# Mutational analysis of a minibinder against an AraC family regulator

The surface that the minibinder covers is largely helical, a stretch of aliphatic and aromatic side chains interspersed with arginines and asparagines. It belongs to an AraC family transcriptional regulator from Bacillota, of which the sequence used here may be a single domain.

Target sequence: MLRCFKNITGQSPFEYLKNYRLRNTAYMIKNTSDSINAICGLCGFDDHSYFSKAFKEAYGCSPRDFRK

Starting design: SDEEEELEKIIKILKDIIKDLLQVFKHSPSKVVREDIKEHIKELKKILKSLLEENGDENERLKKILEDIKKLEKEVKKSKGKDDFDENN

Folding the sequences together gives this model.
């Protein structure tokens, strides 16, 4: 099952969920006027510090800078 | 078993994604958000079809998730279809 999921998606289930949530936040940051804190919670991140770190690792800049 | 536990993890993750998409749609049902959700639905359908192929067509838990995705798709289309058909000035 896990092997099958990784073969299909290229990622483990946990990695897929994390990257999926980050992609949602990036899309909302660029395409809505909602606050970054609101977007973080809406997209499933419970911890803003973890979110900011994970976002920067994925996109190369902070969520605030990404909006600009 | 280990296989059953892994299937449960995958199912929970897919359910969490659907819940998150519905929350985003209810909060910001703009055209931009609807288009983004449609792209996510396409990806989820591909993943589910492949998982059903690998695990047998009889897996009821995966079929239920596919039905949940279809419900979300219907909700998103309902909003877009209304906008498209209303040409009143």
């Amino acid at each position: 099952m896990l092997r099958c999921f990784k073969n299909i998606t290229g990622q483990s289930p946990f990695e897929y969920l994390k990257n999926y949530r980050l992609r949602n936040t990036a899309y909302m940051i660029k395409n809505t006027s909602d606050s970054i804190n609101a977007i973080c919670g809406l997209c499933g991140f419970d911890d803003h510090s973890y979110f900011s770190k994970a976002f920067k690792e994925a996109y190369g800049c902070s969520p605030r800078d990404f909006r600009k | 078993s280990d296989e059953e536990e892994e299937l449960e993890k995958i199912i929970k993750i897919l359910k969490d994604i659907i819940k998150d998409l519905l929350q985003v749609f209810k909060h910001s049902p703009s055209k931009v958000v609807r288009e983004d959700i449609k792209e996510h639905i396409k990806e989820l359908k591909k993943i589910l079809k492949s998982l059903l192929e690998e695990n047998g067509d009889e897996n009821e838990r995966l079929k239920k998730i596919l039905e949940d995705i279809k419900k979300l798709e219907k909700e998103v289309k309902k909003s877009k279809g209304k906008d498209d058909f209303d040409e009143n000035n």

The 89-residue binder meets this surface with two helices. The first runs from target Met1 past Phe5, Leu17 and Arg21 to Leu42, and the second returns from target Tyr27 past Tyr20 and Tyr16 to Cys4. All structures and outcomes come from comparing computed models of the complex, and none is measured. Each variant is built on the current lead, the best design at that point.

## Leucine 44 to phenylalanine

The predicted outcome of mutating leucine 44 to phenylalanine is a loss of binding. Leu44, in the binder's second helix, only grazes target Tyr16. The variant cannot be placed on the target with confidence, so its contacts are unknown, though the larger ring may be hard to accommodate. The starting design remains the lead.

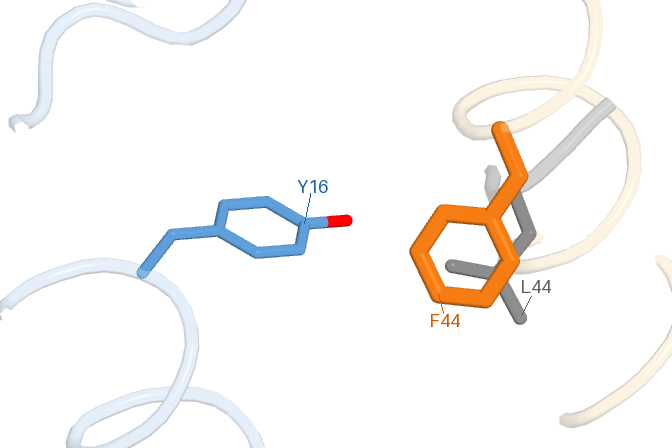
Leucine 44 to phenylalanine, with the old side chain in gray, the new one in orange and target Tyr16 in blue. Throughout, dashed lines are the polar contacts of just the one model drawn; some don't hold up in repeat predictions, and the text doesn't count them.

## Serine 50 to threonine

By the model's reckoning, the serine 50 to threonine variant is about as good a binder as the current lead. Either side chain rests against target Ile8 from the second helix, so the extra methyl group appears to add little. Elsewhere, binder His27 loses its hydrogen bond to target Asp34. Serine is retained.

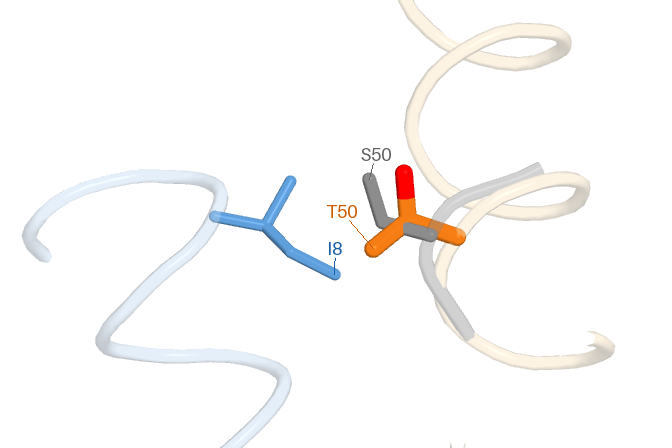
Serine 50 to threonine, shown with target Ile8.

## Glutamine 23 to arginine and aspartate 36 to leucine

One would expect the variant combining glutamine 23 to arginine with aspartate 36 to leucine to bind more tightly than the current lead. In the binder's first helix, Gln23 hardly reaches target Leu42, whereas arginine hydrogen bonds to that residue's backbone. In the second, Leu36 keeps the aspartate's contact with target Tyr27 and adds target Asn24. Binder Val24 and Glu43 also gain contacts with target Leu42 and Tyr16, respectively.

A longer hydrogen bond donor and a nonpolar neighbour for an aromatic ring are both plausible benefits, but this variant cannot separate them. Both mutations are carried forward.

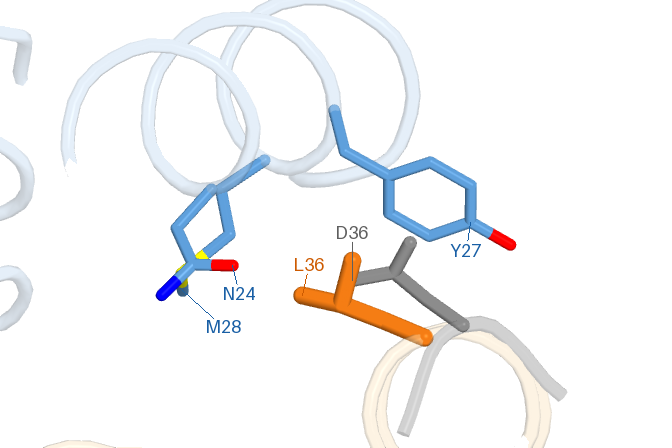
Aspartate 36 to leucine, shown with target Asn24, Tyr27 and Met28.

## Glutamate 54 to threonine

The computed outcome of glutamate 54 to threonine is no real change in binding. Near the end of the second helix, the side chain exchanges a contact with target Cys4 for one with target Arg3, which suggests some tolerance at this edge of the interface. Glutamate stays.

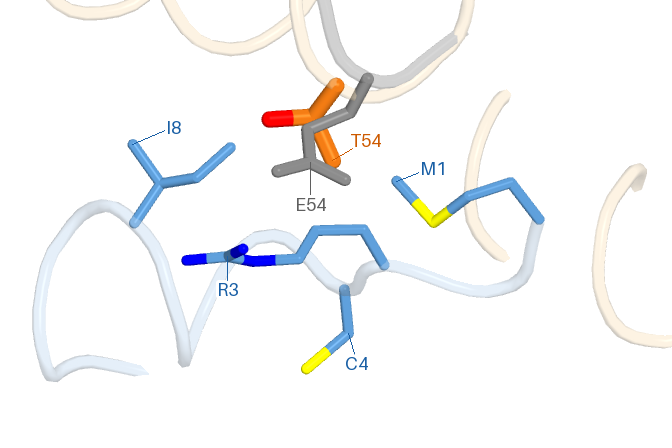
Glutamate 54 to threonine, shown with target Met1, Arg3, Cys4 and Ile8.

## Glutamate 43 to valine and glutamate 54 to proline

The model rates the variant carrying glutamate 43 to valine and glutamate 54 to proline a weaker binder than the current lead. In the lead's second helix, Glu43 forms a salt bridge with target Arg23 and a hydrogen bond to target Tyr16. Valine still touches that tyrosine but can make neither polar interaction. Binder Pro54 loses hold of target Cys4 and, lacking a backbone amide hydrogen, may disturb the helix. Either mutation could be responsible, and neither is kept.

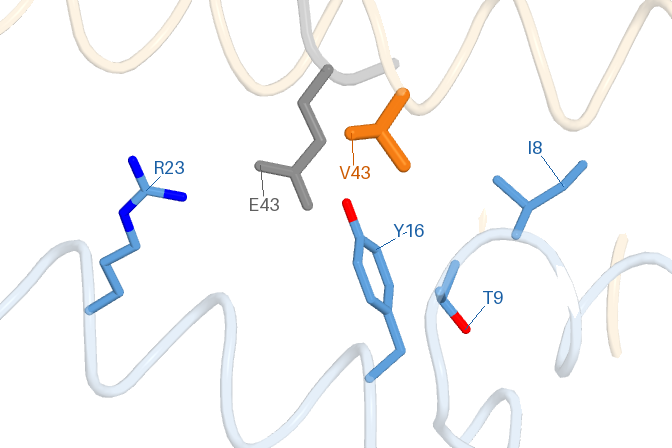
Glutamate 43 to valine, shown with target Ile8, Thr9, Tyr16 and Arg23.

## Glutamate 35 to aspartate and asparagine 59 to aspartate

With glutamate 35 to aspartate and asparagine 59 to aspartate, the binder is expected to hold the target about as tightly as the current lead does. Position 35, in the second helix, merely brushes target Tyr27 with either acid, and position 59 lies in a loop that makes no lasting contact before or after. The lead is unchanged.

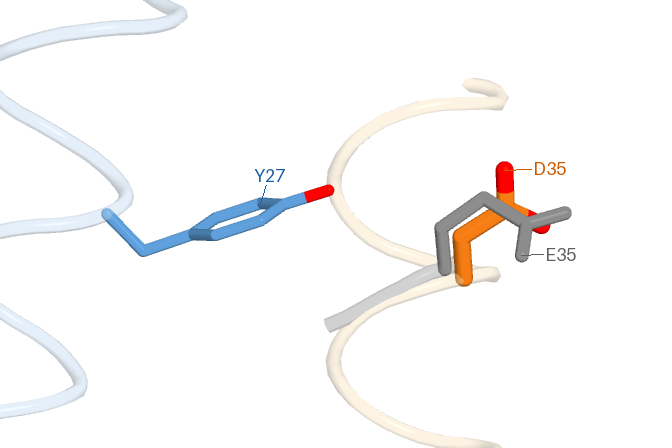
Glutamate 35 to aspartate, shown with target Tyr27.

## Leucine 44 to aspartate

The predicted outcome of leucine 44 to aspartate is a gain in binding. Where leucine only skims target Tyr16, aspartate lies against target Tyr20 and hydrogen bonds to it. A carboxylate is a good acceptor for a tyrosine hydroxyl, so a short polar residue probably suits this site better than the bulkier, nonpolar leucine or phenylalanine.

Contacts along the binder's first helix also shift. Its Ile13 gains target Phe5 and its Asp16 gains target Leu17, while its Ile17 gives up that leucine and a backbone hydrogen bond to target Tyr20. This variant becomes the current lead.

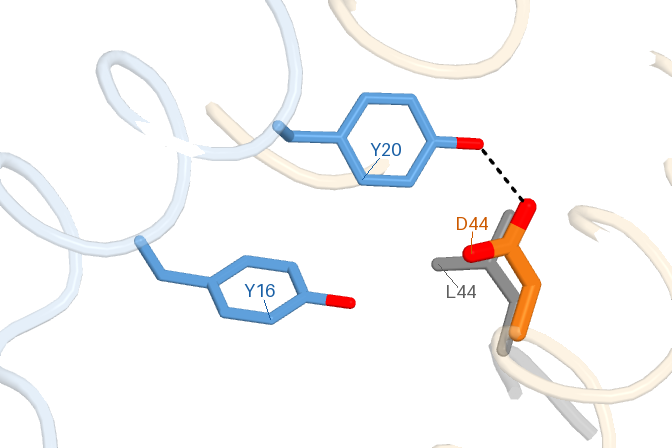
Leucine 44 to aspartate, shown with target Tyr16 and Tyr20.

## Glutamate 43 to isoleucine

By the model's reckoning, the glutamate 43 to isoleucine variant is a far weaker binder than the current lead. The salt bridge to target Arg23 and the hydrogen bond to target Tyr16 give way to a glancing contact with the tyrosine. The neighbouring binder Asp44 also disengages from target Tyr20. As the valine variant hinted, a branched nonpolar residue seems unable to sustain this polar network. Glutamate is retained.

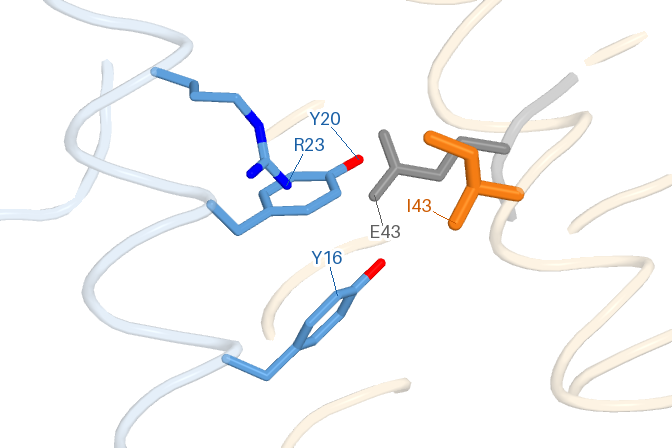
Glutamate 43 to isoleucine, shown with target Tyr16, Tyr20 and Arg23.

## Isoleucine 13 to alanine and isoleucine 17 to threonine

One would expect isoleucine 13 to alanine with isoleucine 17 to threonine to weaken binding relative to the current lead. In the first helix, binder Ile13 spans target Phe5, Pro13 and Leu17, but alanine reaches only the proline. Binder Thr17 preserves the contacts with target Tyr16 and Tyr20, though with a smaller, more polar side chain. Reduced hydrophobic burial is a likely cause, but the share of each mutation is unknown. Both are discarded.

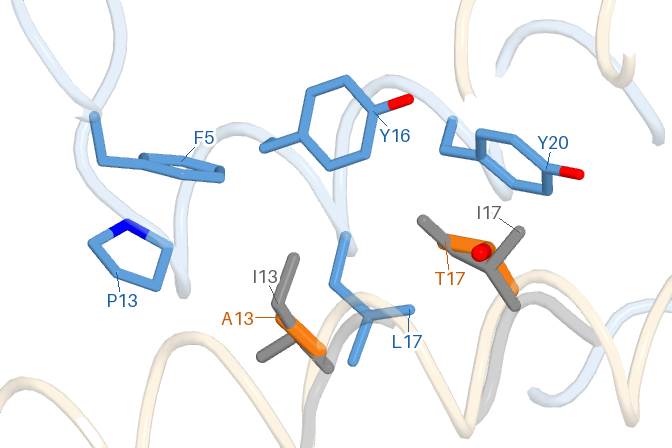
Isoleucine 13 to alanine and isoleucine 17 to threonine, shown with target Phe5, Pro13, Tyr16, Leu17 and Tyr20.

## Isoleucine 13 to glutamine and aspartate 20 to proline

The modelled outcome of isoleucine 13 to glutamine with aspartate 20 to proline is a large loss of binding. No reliable arrangement of the complex emerges, so any explanation rests on the old contacts. Glutamine would bring a polar amide to the patch around target Phe5, while proline would remove the salt bridge to target Arg21 and could kink the first helix. Neither is adopted.

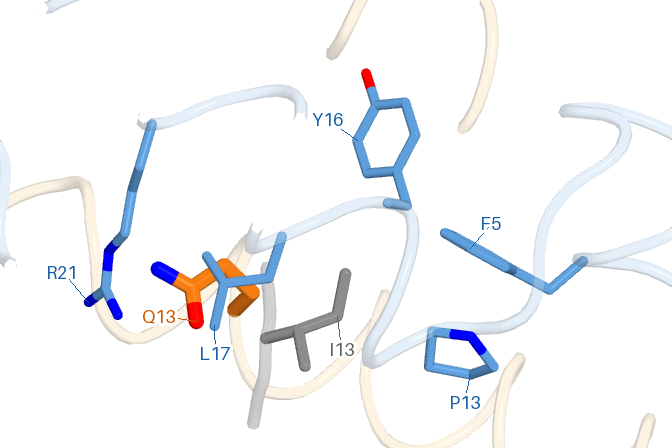
Isoleucine 13 to glutamine, with the variant laid onto the earlier design's pose beside target Phe5, Pro13, Tyr16, Leu17 and Arg21.

## Aspartate 20 to threonine

The model makes the aspartate 20 to threonine variant a weaker binder than the current lead. Threonine touches target Cys43 but cannot form the salt bridge to target Arg21. Binder Asp16 takes up that arginine instead, and binder Ile13 loses target Phe5. The replacement bridge apparently does not compensate, suggesting that the charge is better placed at position 20, where aspartate stays.

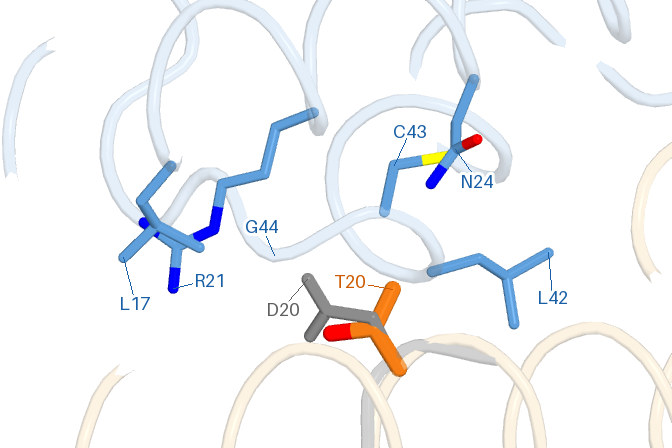
Aspartate 20 to threonine, shown with target Leu17, Arg21, Asn24, Leu42, Cys43 and Gly44.

## Histidine 40 to isoleucine

One would expect the histidine 40 to isoleucine variant to bind much more weakly than the current lead. His40, in the binder's second helix, lies against target Tyr20 and hydrogen bonds to target Asn24. Isoleucine keeps only the tyrosine contact. Although some contacts form elsewhere, binder Ile13, Asp16 and Val32 each lose an interaction. The site, close to target Arg23 and Asn24, appears to need a side chain capable of polar bonding. The mutation is dropped.

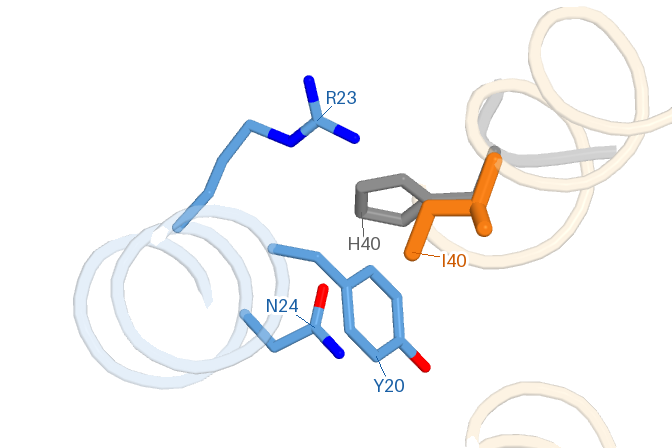
Histidine 40 to isoleucine, shown with target Tyr20, Arg23 and Asn24.

## Arginine 23 to leucine

The predicted outcome of mutating the binder's arginine 23 to leucine is a loss of binding. Arginine both leans on target Leu42 and hydrogen bonds to its backbone, whereas leucine scarcely reaches it. Since the original glutamine also falls short, the position probably benefits from length combined with a hydrogen bond donor. Arginine is kept.

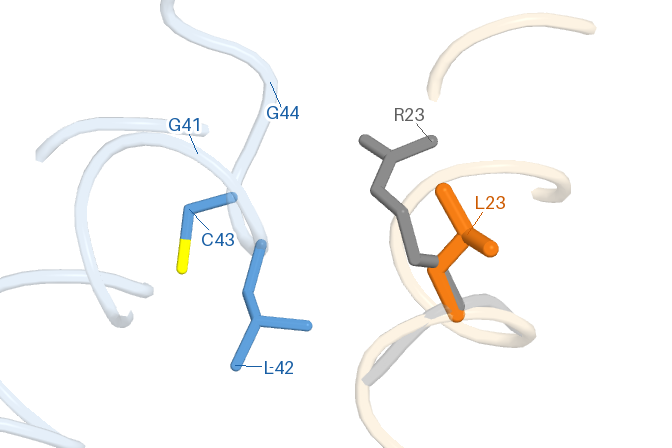
Binder arginine 23 to leucine, shown with target Gly41, Leu42, Cys43 and Gly44.

## Isoleucine 10 to aspartate

By the model's reckoning, the isoleucine 10 to aspartate variant is a weaker binder than the current lead. Both side chains meet target Phe5 from the first helix, and binder Ile47 gains that ring too, so the contacts alone do not explain the result. A plausible cost is stripping water from a carboxylate beside a nonpolar ring. Isoleucine remains.

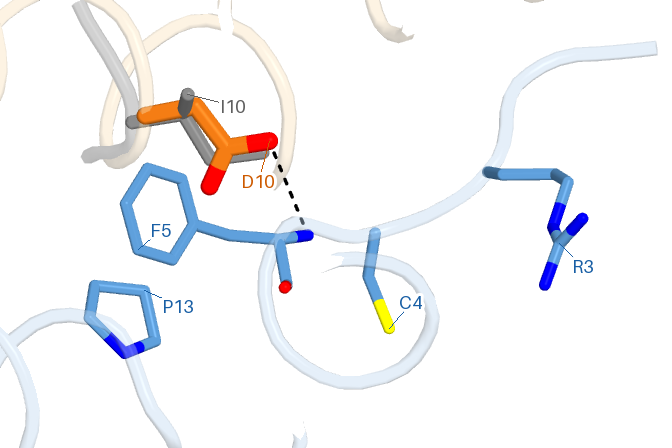
Isoleucine 10 to aspartate, shown with target Arg3, Cys4, Phe5 and Pro13.

## Leucine 36 to glutamate

The leucine 36 to glutamate variant is expected to bind about as tightly as the current lead. Glutamate sits against target Tyr27 as leucine does. Among other shifts, binder Val32 loses that tyrosine, while binder His27 and Ser28 gain target Asp34 and Met28, respectively. This tolerance of an acid hints that the earlier paired gain owes more to binder Arg23 than to Leu36. The lead keeps its leucine.

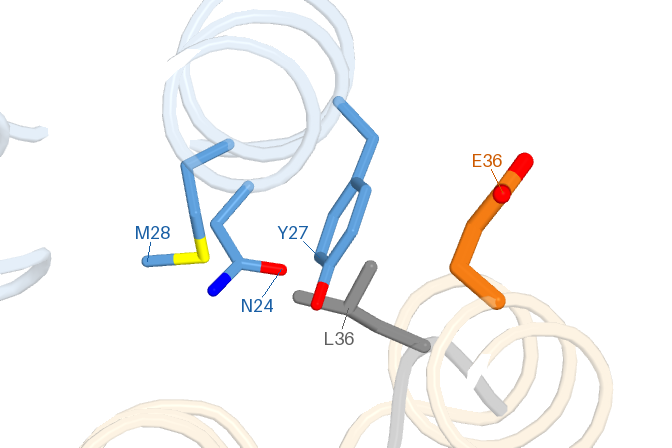
Leucine 36 to glutamate, shown with target Asn24, Tyr27 and Met28.

## Histidine 40 to glutamate

The computed outcome of histidine 40 to glutamate is a gain in binding. Glutamate preserves the contact with target Tyr20 and trades the hydrogen bond to target Asn24 for a salt bridge with target Arg23. Binder Ile13 also gains target Tyr16. Taken with the isoleucine variant, this suggests that position 40 needs a polar partner and that the arginine serves better than the asparagine. The mutation is carried forward.

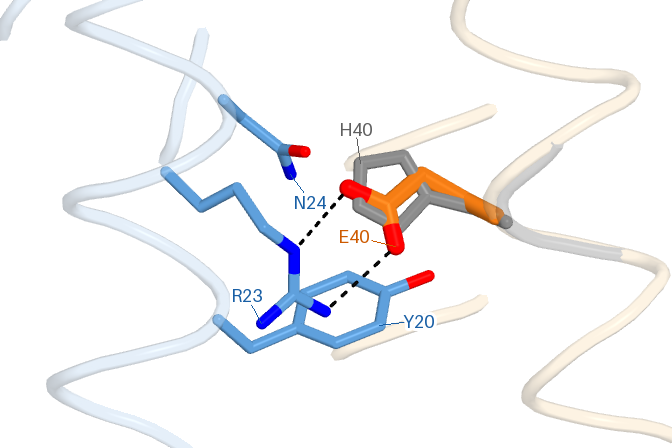
Histidine 40 to glutamate, shown with target Tyr20, Arg23 and Asn24.

## The final design and what the predictions favor

The best design overall combines glutamine 23 to arginine, aspartate 36 to leucine, histidine 40 to glutamate and leucine 44 to aspartate. It is predicted to bind far better than the starting design, with a confidently modelled interface.

Final design: SDEEEELEKIIKILKDIIKDLLRVFKHSPSKVVRELIKEEIKEDKKILKSLLEENGDENERLKKILEDIKKLEKEVKKSKGKDDFDENN

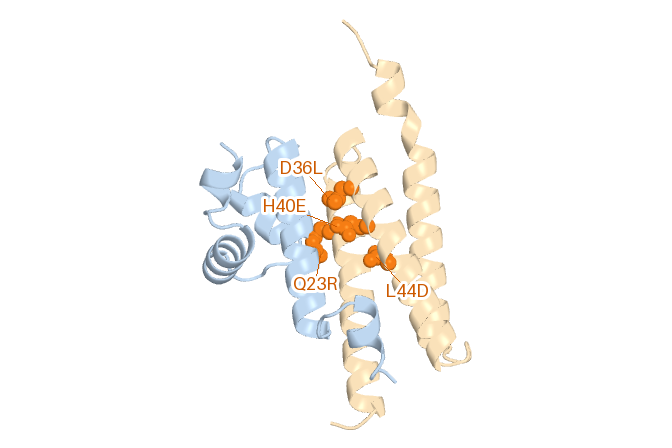
The whole final complex, with the target in pale blue, the binder in pale orange and the side chains that differ from the start as orange spheres.

Along the binder's first helix, the predictions favor sizeable hydrophobic residues at positions 10, 13 and 17, covering target Phe5, Pro13, Tyr16, Leu17 and Tyr20, although positions 13 and 17 are tested only in paired mutations. Beyond that patch, they favor aspartate at position 20 for target Arg21, and a long donor such as arginine at position 23 for the backbone of target Gly41 and Leu42.

Along the second helix, they favor an acidic cluster, with binder Glu40 facing target Arg23 and binder Asp44 facing target Tyr20. Binder Glu43 also seems worth preserving: its replacement is costly in an earlier lead, though it is not among the final design's contacts. Binder positions 35, 36, 50 and 59 tolerate the substitutions tried, and position 54 accepts threonine.

The predictions argue against nonpolar residues in the acidic cluster, a charge at position 10, and loss of the charged side chains at positions 20 and 23. On the weaker evidence of paired mutations, they also disfavor shrinking the hydrophobic patch or placing proline in either helix.